A binder to this site on the cyclin-dependent kinases regulatory subunit from Alveolata faces mixed chemistry: the surface is mostly loops, where charges of both signs lie among prolines, histidines and exposed backbone. The binder here is an antibody Fv. All structures and binding effects described are computed, and none is measured.

Target sequence: MPHYPDEIEYSEKYVDDRFEYRHVLLPKAVAKDMYKLTGAKRLLEEDEWRNLGVTQSRGWAHYEIHRPEPHILLFRRLLGTDPQTGKVPDAKVADAAAGAGRQ

Starting design: VH: EVQLVQSGAEVKKPGESLKISCKGSGYDFSNFYTGWVRQMPGKGLEWMGYIQLKLGILRYSEKFKVQVTISADKSISTAYLQWSSLKASDTAMYYCARWGGPGLEGYGFDVWGQGTLVTVSS VL: DIVMTQTPLSLSVTPGQPASISCRSSQSAEEYTGYDRLHWYLQKPGQSPQLLIYEVSNRASGVPDRFSGSGSGTDFTLKISRVEAEDVGVYYCMQGSDGPLTFGQGTKVEIK

In silico complex, binder last:
């Protein structure tokens, strides 16, 4: 059965070798607003899910519609994303500057 | 090939416990919902609940939520349906079926197990 | 809970003739999710159920084109353009849009 929480509900993060992930469950009223906006047929842009009330750090992208329960928003960002900027630091430049001691 | 294979038929007495299994193969088990459906003799289909491991989803039909426990073991791609104390009214065929997956593929219960007949009688 | 009501509950069809099965929901799924997540299943005698139609009108893999689904709101229909002997069994609709997943009570289709 589709389950709607009373308030926006945030999962713990989970990872694979490239990305970190989180999912967010929308309350029924918020999900209705999303359905009016997208029909659950396209991904939300960052300003759209923030306007729905989802509060999280930067760099998260709504990457896939969970069709069985579209009110469960699936988010990911690259591993190493700076949560304040939403970007991966320039590790190649930083490694080159510091990497003389590593080989 | 995508398959769901269920444990064999059971003959039990009232008050006994039982755990039946449903093993998925040929797909990423934890990304799909695995549901349990009861069919009493000569009757229609009743959804009992489902589990989806990747998102940590476990849900029950209100009718069944105090009667059974649904669980799964990711390491062996197996879902379970479990009673702590069987009643004669639990006599039925029990199917597992997978539902949905990541992305745009939400096809309802698209693959079904062969069923596990549970008979509970004195 | 959304109640799914099928009519007729039993249908006896001459081979080669069309058949039509109605499924009515107690409330509209579109008001709730923006999708009609209404599915049709066939349970042939002695077998597990099998998916025929998903999301109102899409045929599942391997399902012949004599099966079609239609409808919206609260009223949905499964049609078989020419019934064959292999189509015998019990047909169920199911909604997956709102609340607990619920099946219709089934329509038994027989050849006469």
């Amino acid at each position: 059965m589709p389950h709607y929480p009373d308030e926006i509900e945030y999962s713990e993060k989970y990872v694979d070798d490239r990305f970190e992930y989180r999912h967010v469950l929308l309350p029924k009223a918020v999900a209705k607003d999303m359905y009016k906006l997208t029909g659950a047929k396209r991904l939300l842009e960052e300003d759209e899910w923030r306007n729905l009330g989802v509060t999280q750090s930067r760099g998260w992208a709504h990457y896939e519609i969970h069709r069985p329960e579209p009110h469960i928003l699936l988010f990911r960002r690259l591993l190493g994303t700076d949560p304040q900027t939403g970007k991966v630091p320039d590790a190649k430049v930083a490694d080159a500057a510091a990497g003389a001691g590593r080989q | 090939e995508v398959q769901l294979v269920q444990s064999g038929a059971e003959v039990k007495k009232p008050g006994e416990s039982l755990k039946i299994s449903c093993k998925g193969s040929g797909y990423d088990f934890s990304n799909f919902y695995t549901g349990w459906v009861r069919q009493m003799p000569g009757k229609g289909l009743e959804w009992m609940g489902y589990i989806q491991l990747k998102l940590g989803i476990l849900r029950y039909s209100e009718k069944f939520k105090v009667q059974v426990t649904i669980s799964a073991d990711k390491s062996i791609s197996t879902a379970y349906l479990q009673w702590s104390s069987l009643k004669a009214s639990d006599t039925a065929m029990y199917y597992c079926a997978r539902w949905g997956g990541p992305g745009l593929e939400g096809y309802g219960f698209d693959v079904w197990g062969q069923g596990t007949l549970v008979t509970v009688s004195s | 809970d959304i109640v799914m009501t099928q009519t007729p509950l039993s249908l006896s069809v001459t081979p080669g003739q069309p058949a039509s099965i109605s499924c009515r929901s107690s409330q509209s799924a579109e008001e709730y999710t923006g999708y009609d997540r209404l599915h049709w299943y066939l349970q042939k005698p002695g077998q597990s159920p099998q998916l025929l139609i998903y999301e109102v009108s899409n045929r599942a893999s391997g399902v012949p084109d004599r099966f079609s689904g239609s409808g919206s709101g609260t009223d949905f229909t499964l049609k078989i353009s020419r019934v064959e002997a292999e189509d015998v069994g019990v047909y169920y609709c199911m909604q997956g849009s709102d609340g607990p997943l619920t099946f219709g009570q089934g329509t038994k289709v027989e050849i006469k």

Numbering is sequential along each chain. Binder residues are marked heavy or light, and all others belong to the target. At the start, both chains meet the target loop from H66 to P70, while the heavy chain also reaches M1 and H3 at the N-terminus. Each trial edits the working design, the best so far, and is compared with it.

## Trial 1: heavy E105Q

Heavy E105, in CDR-H3, only grazes target R67, and the edit removes its charge. Predicted binding is essentially unchanged, so the edit is not kept. Glutamine is just as peripheral, suggesting that this charge matters little.

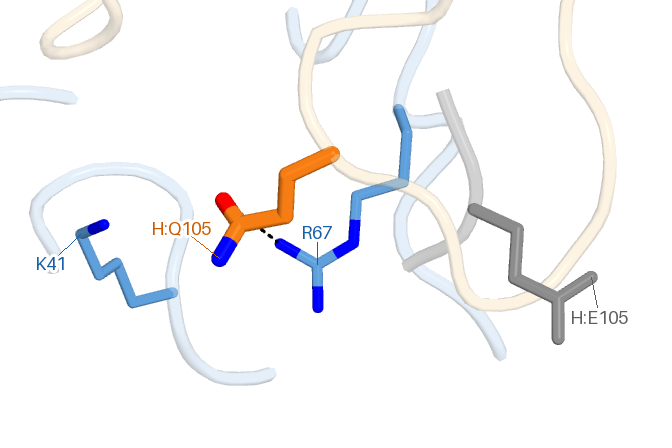
Heavy E105Q near K41 and R67, with the old side chain gray, the new one orange and target residues blue. The close-ups each come from a single predicted structure, whose polar contacts are dashed; the discussion ignores those that don't recur across predictions.

## Trial 2: heavy L104P

Proline replaces neighboring heavy L104, which also just brushes R67. The variant underperforms in silico and cannot be placed reliably on the target. Proline restricts the backbone and removes its amide hydrogen, either of which might disturb CDR-H3.

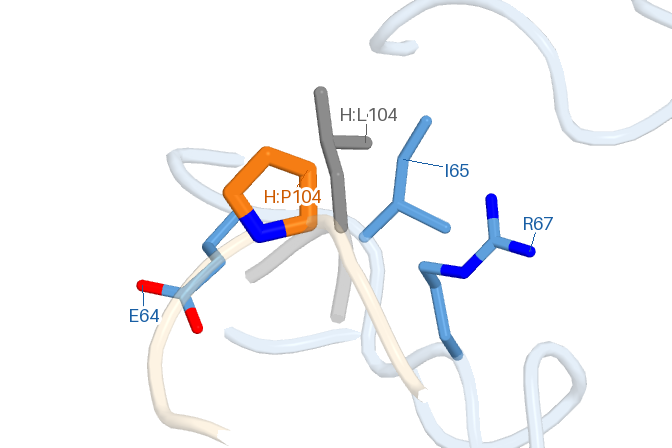
Heavy L104P with target E64, I65 and R67.

## Trial 3: heavy G106D

Heavy G106, another CDR-H3 residue at the edge of R67, becomes aspartate. The edit is predicted to stabilize the complex and enters the working design. Aspartate packs against R67, as heavy Y33 and heavy W99 now do, although hydrogen bonds to the backbones of M1 and R67 are lost. An acidic side chain plausibly suits the positive arginine, though no salt bridge is modelled.

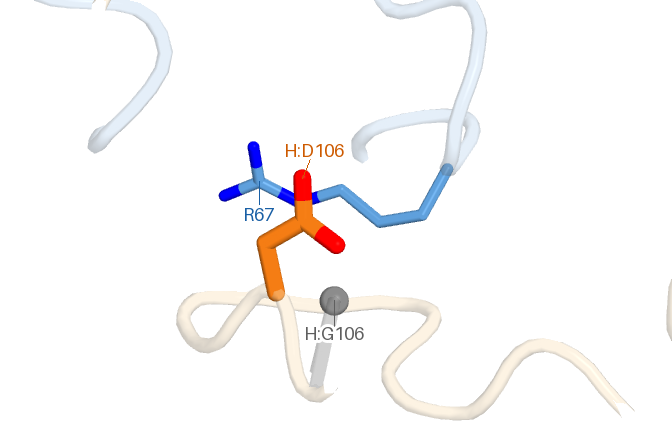
Heavy G106D beside target R67.

## Trial 4: heavy L104E

Heavy L104, whose backbone now hydrogen-bonds to R67, becomes glutamate. The result is a predicted loss. That bond disappears, and heavy Y33 and heavy Y50 lose packing against the target loop. The edit may shift CDR-H3 without giving the new charge a partner.

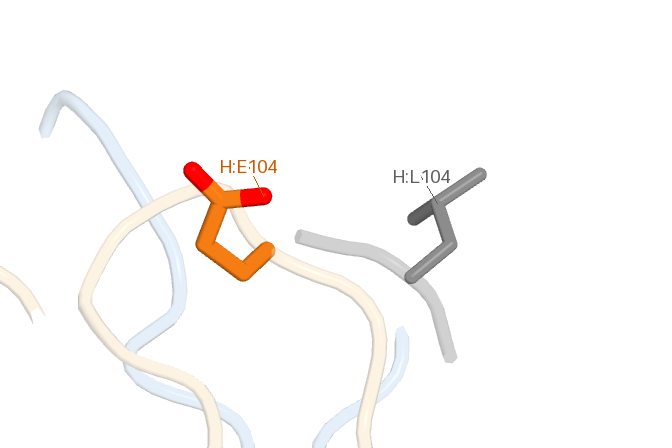
Heavy L104E, with no target residue near enough to draw.

## Trial 5: heavy R59L and light G99A

Heavy R59, in CDR-H2, rests against M1 and H3 and forms a salt bridge with E69, while light G99, in CDR-L3, skims M1 and P2. Changing them to leucine and alanine is predicted to diminish binding. Alanine packs against P2, but leucine keeps none of the arginine's contacts. The lost salt bridge is a likely cause, though the edits cannot be separated.

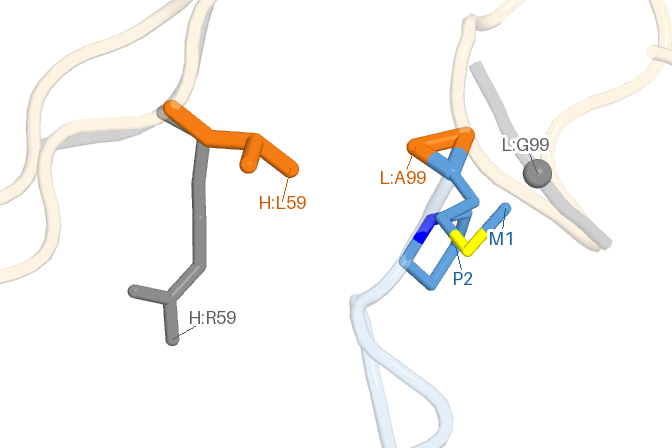
Heavy R59L and light G99A with target M1 and P2.

## Trial 6: heavy R59Y and heavy G100R

Tyrosine replaces heavy R59, the partner of E69, and arginine replaces heavy G100, which lies loosely beside R67 in CDR-H3. A large predicted loss follows, with no dependable model of the complex. Removing the charge pair or crowding the glycine's place could each contribute.

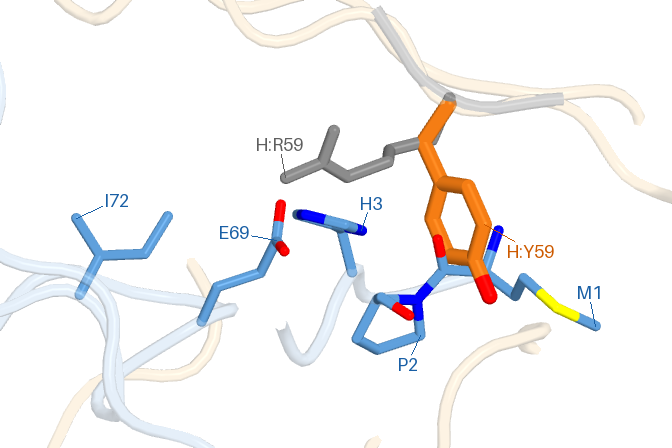
Heavy R59Y with target M1, P2, H3, E69 and I72.

## Trial 7: heavy G103L

Heavy G103, in CDR-H3, hydrogen-bonds through its backbone to I65 and R67. With leucine there, the design underperforms in silico. Both bonds vanish and leucine hardly reaches E64, although light E55 gains a salt bridge to R67. Glycine probably allows a close backbone approach that leucine hinders.

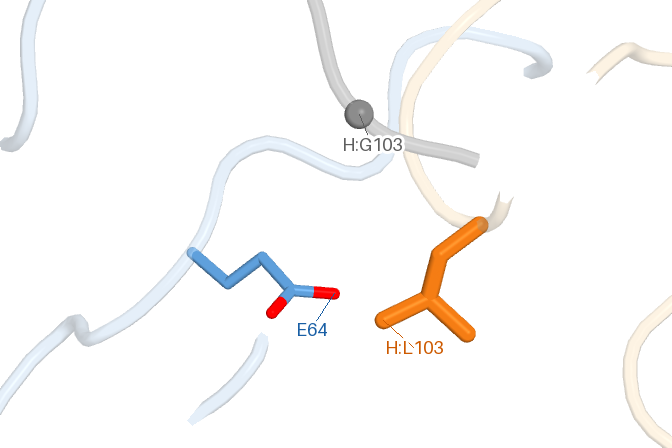
Heavy G103L near target E64.

## Trial 8: heavy Q52F and heavy P102S

Heavy Q52, in CDR-H2, grazes H66, and heavy P102, in CDR-H3, grazes E64, I65 and R67. Replacing them with phenylalanine and serine gives a predicted gain, and both edits carry forward. The ring packs against H66. Serine makes no lasting contact, but heavy L104 and light Y35 now engage K41. Aromatic packing, a freer CDR-H3 or both may be responsible.

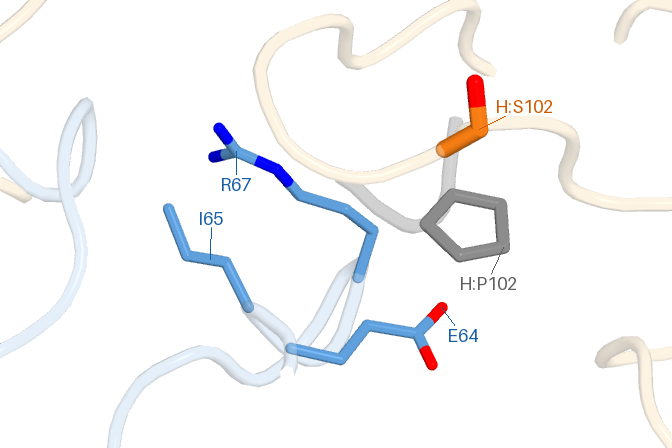
Heavy P102S with target E64, I65 and R67.

## Trial 9: heavy L104E

Glutamate is tried again at heavy L104, which now packs against K41 and hydrogen-bonds to it through the backbone. This time the edit is neutral in silico, and leucine stays. The packing goes but the bond survives. Together with trial 4, this suggests that the backbone contact matters more here than side-chain packing.

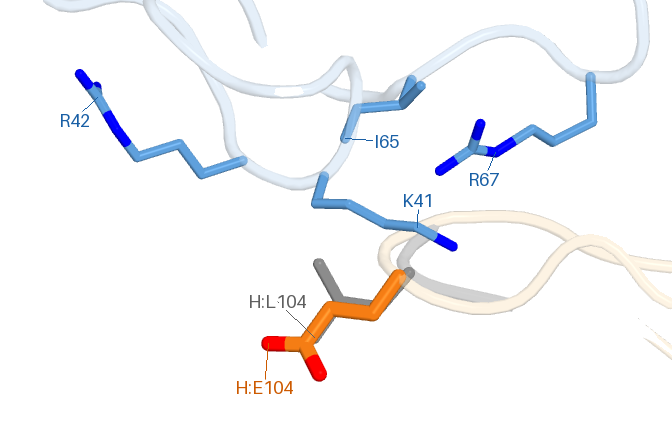
Heavy L104E with target K41, R42, I65 and R67.

## Trial 10: light G99L

Light G99, still only skimming M1 and P2, becomes leucine. This is predicted to boost binding and joins the working design. Leucine lies against H3, heavy I57 meets M1, and heavy R59 trades packing against M1 for a hydrogen bond to the backbone of P2. The added nonpolar bulk seems to help seat the target's N-terminus.

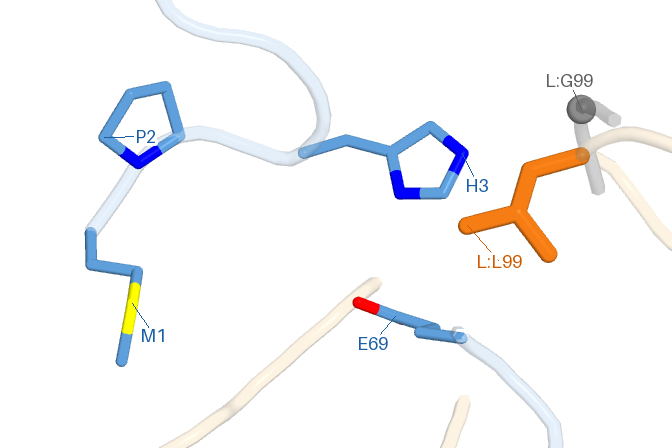
Light G99L with target M1, P2, H3 and E69.

## Trial 11: heavy L55R and light G34M

Heavy L55, in CDR-H2, packs against H23, while light G34, in CDR-L1, brushes target Y35 and G39. Arginine and methionine in their places are predicted to destabilize the complex severely. Arginine contacts L74 instead, methionine finds no steady partner, and light Y35 leaves A40. A charge beside nonpolar L74 may be costly, as may losing the glycine.

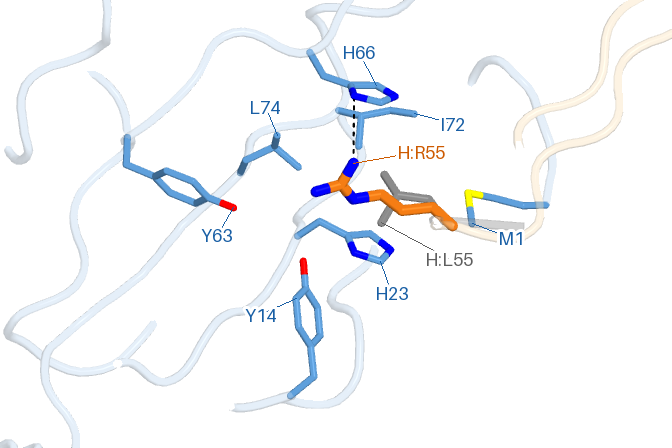
Heavy L55R amid target residues including H23, H66 and L74.

## Trial 12: heavy Y33L and heavy R59G

Heavy Y33, in CDR-H1, hydrogen-bonds to H66 and lies across H66, R67 and P68. It becomes leucine, while heavy R59, which holds the N-terminus and E69, becomes glycine. The pair underperforms by a wide margin in silico, and its placement is uncertain. Stripping two well-connected side chains probably removes too much support.

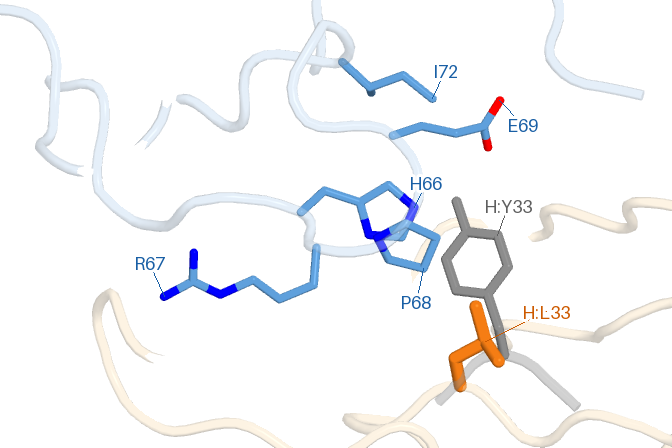
Heavy Y33L with target H66 through E69 and I72.

## Trial 13: heavy Y33F and heavy W99L

Heavy Y33, hydrogen-bonded to H66, loses its hydroxyl, and heavy W99, the CDR-H3 ring against P68, shrinks to leucine. The predicted loss is large. No trustworthy pose emerges, so a weakened hold on H66 and P68 is only an inference from the old contacts.

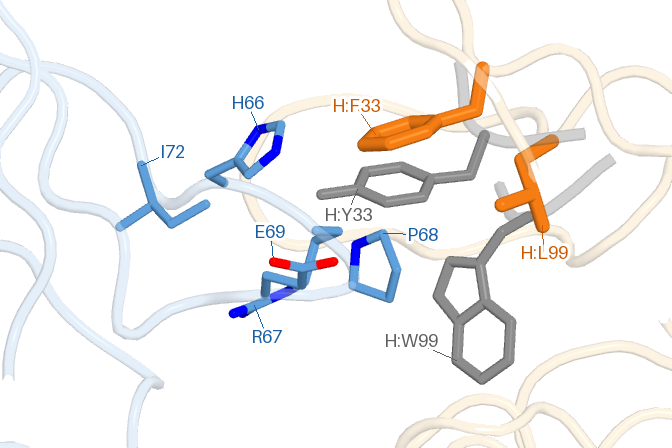
Heavy Y33F and heavy W99L with target H66 through E69 and I72.

## Trial 14: light L99N

Light L99, resting against H3, becomes asparagine, similar in size but polar. The edit is predicted to diminish binding sharply. Asparagine still touches H3, but heavy I57 leaves M1 and heavy R59 loses its bond to that residue's backbone. Reaching H3 is apparently not enough, and nonpolar character seems to count.

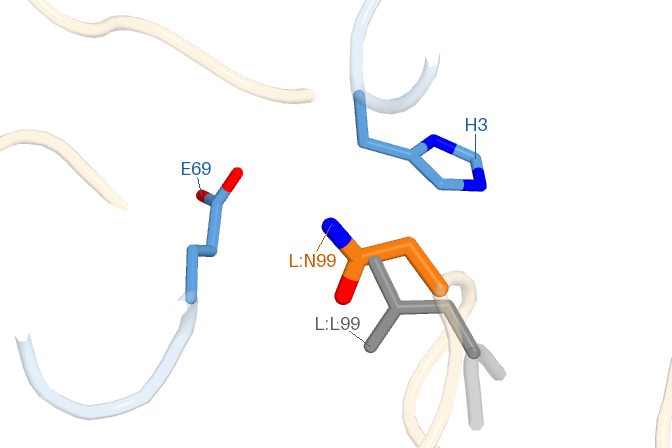
Light L99N with target H3 and E69.

## Trial 15: heavy W99L

Heavy W99, packed against P68, now changes to leucine alone. The variant underperforms in silico. Leucine scarcely reaches P68, and heavy Y33 slips off R67. A broad aromatic face likely covers proline better. The larger loss in trial 13 suggests that the hydroxyl of heavy Y33 also contributes, at least when the tryptophan is absent.

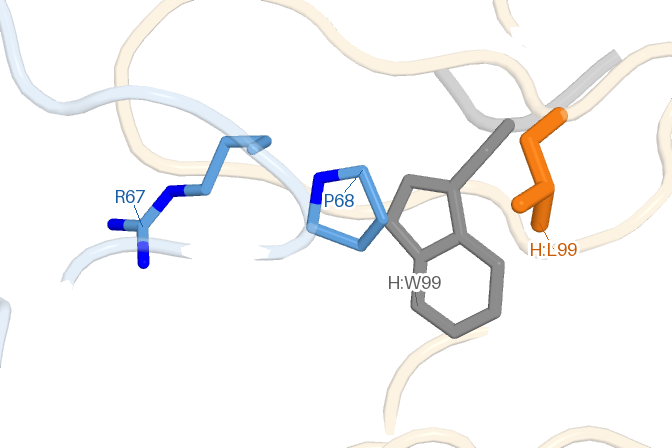
Heavy W99L with target R67 and P68.

## Trial 16: heavy F52I

Isoleucine replaces heavy F52, whose ring lies against H66. This is predicted to destabilize the complex greatly. Isoleucine makes only glancing contact with H66, and heavy L104 loses its bond to K41, although heavy L55 gains packing. Hydrophobicity alone seems insufficient: a flat ring probably fits the histidine better than a branched chain.

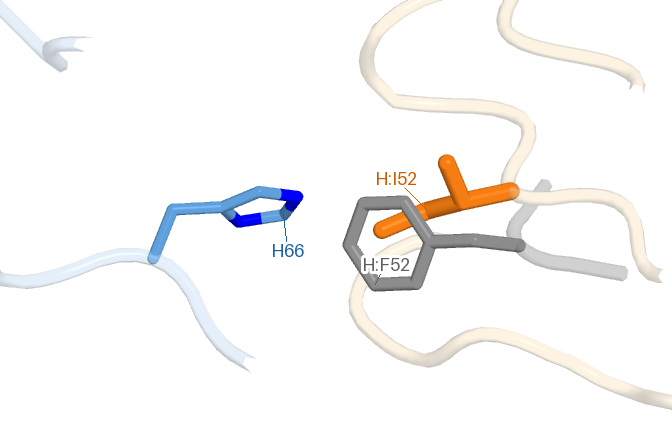
Heavy F52I beside target H66.

## Trial 17: light R37L

Light R37, in CDR-L1, packs against P68 and hydrogen-bonds to its backbone. Changing it to leucine leaves predicted binding about level, and the working design keeps arginine. Leucine has no persistent target contact, so the arginine's interactions appear dispensable. The contacts do not show why.

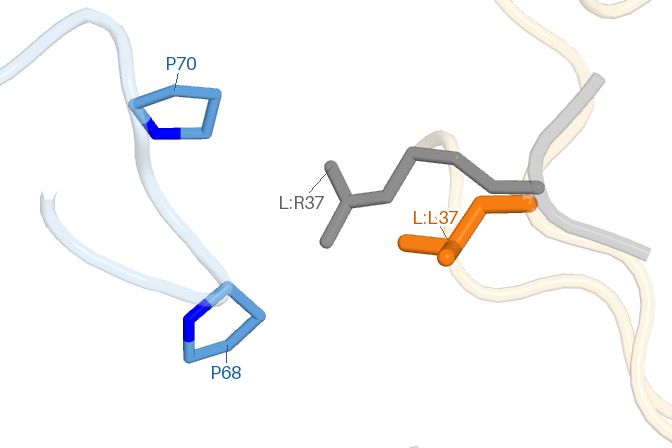
Light R37L with target P68 and P70.

## Trial 18: heavy R59L and heavy D106N

Both edits remove a charge: heavy R59 links E69 with the N-terminus, and heavy D106 sits against R67. Together they bring a large predicted loss. Leucine retains contact with H3 but loses the salt bridge and hydrogen bonds, while asparagine only brushes R67 and P68. Poorer charge matching is a plausible cause, though neither edit is isolated.

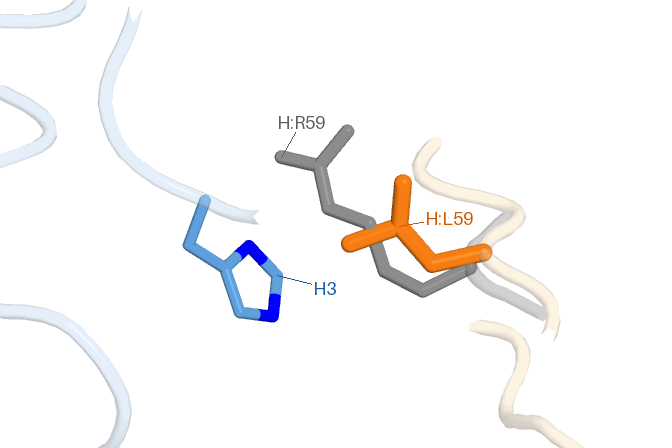
Heavy R59L beside target H3.

## What this target wants

The best design is the one reached in trial 10, carrying heavy Q52F, heavy P102S, heavy G106D and light G99L. It far outperforms the start in silico, and its interface is modelled with confidence.

Final design: VH: EVQLVQSGAEVKKPGESLKISCKGSGYDFSNFYTGWVRQMPGKGLEWMGYIFLKLGILRYSEKFKVQVTISADKSISTAYLQWSSLKASDTAMYYCARWGGSGLEDYGFDVWGQGTLVTVSS VL: DIVMTQTPLSLSVTPGQPASISCRSSQSAEEYTGYDRLHWYLQKPGQSPQLLIYEVSNRASGVPDRFSGSGSGTDFTLKISRVEAEDVGVYYCMQGSDLPLTFGQGTKVEIK

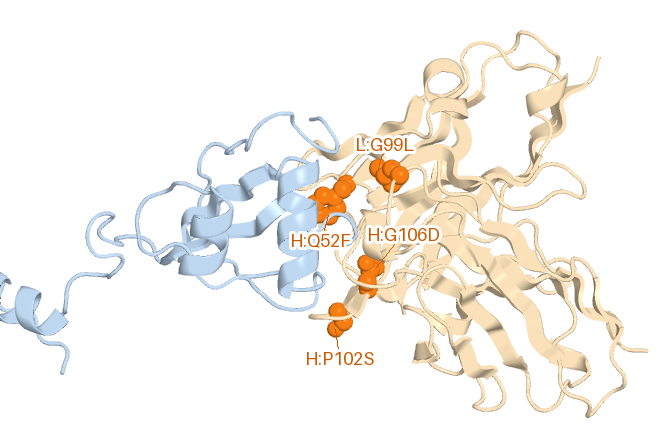
The final complex, with the target pale blue, the binder pale orange and side chains that differ from the start as orange spheres.

The predictions favor aromatic cover for target H66 through P68, supplied by heavy Y33, heavy F52 and heavy W99. Beside it they favor complementary charges, with heavy D106 against R67 and heavy R59 pairing with E69 while bonding to the N-terminal backbone. They also favor a nonpolar side chain at light position 99, against H3, and glycine at heavy position 103. Leucine at heavy position 55 appears to suit H23, although evidence for it, heavy Y33 and heavy R59 comes only from paired edits.

The predictions argue against aliphatic replacements for those rings, asparagine at light position 99, proline at heavy position 104 and combinations that remove heavy R59. Heavy E105 and light R37 look more tolerant, judging from the single substitution tried at each.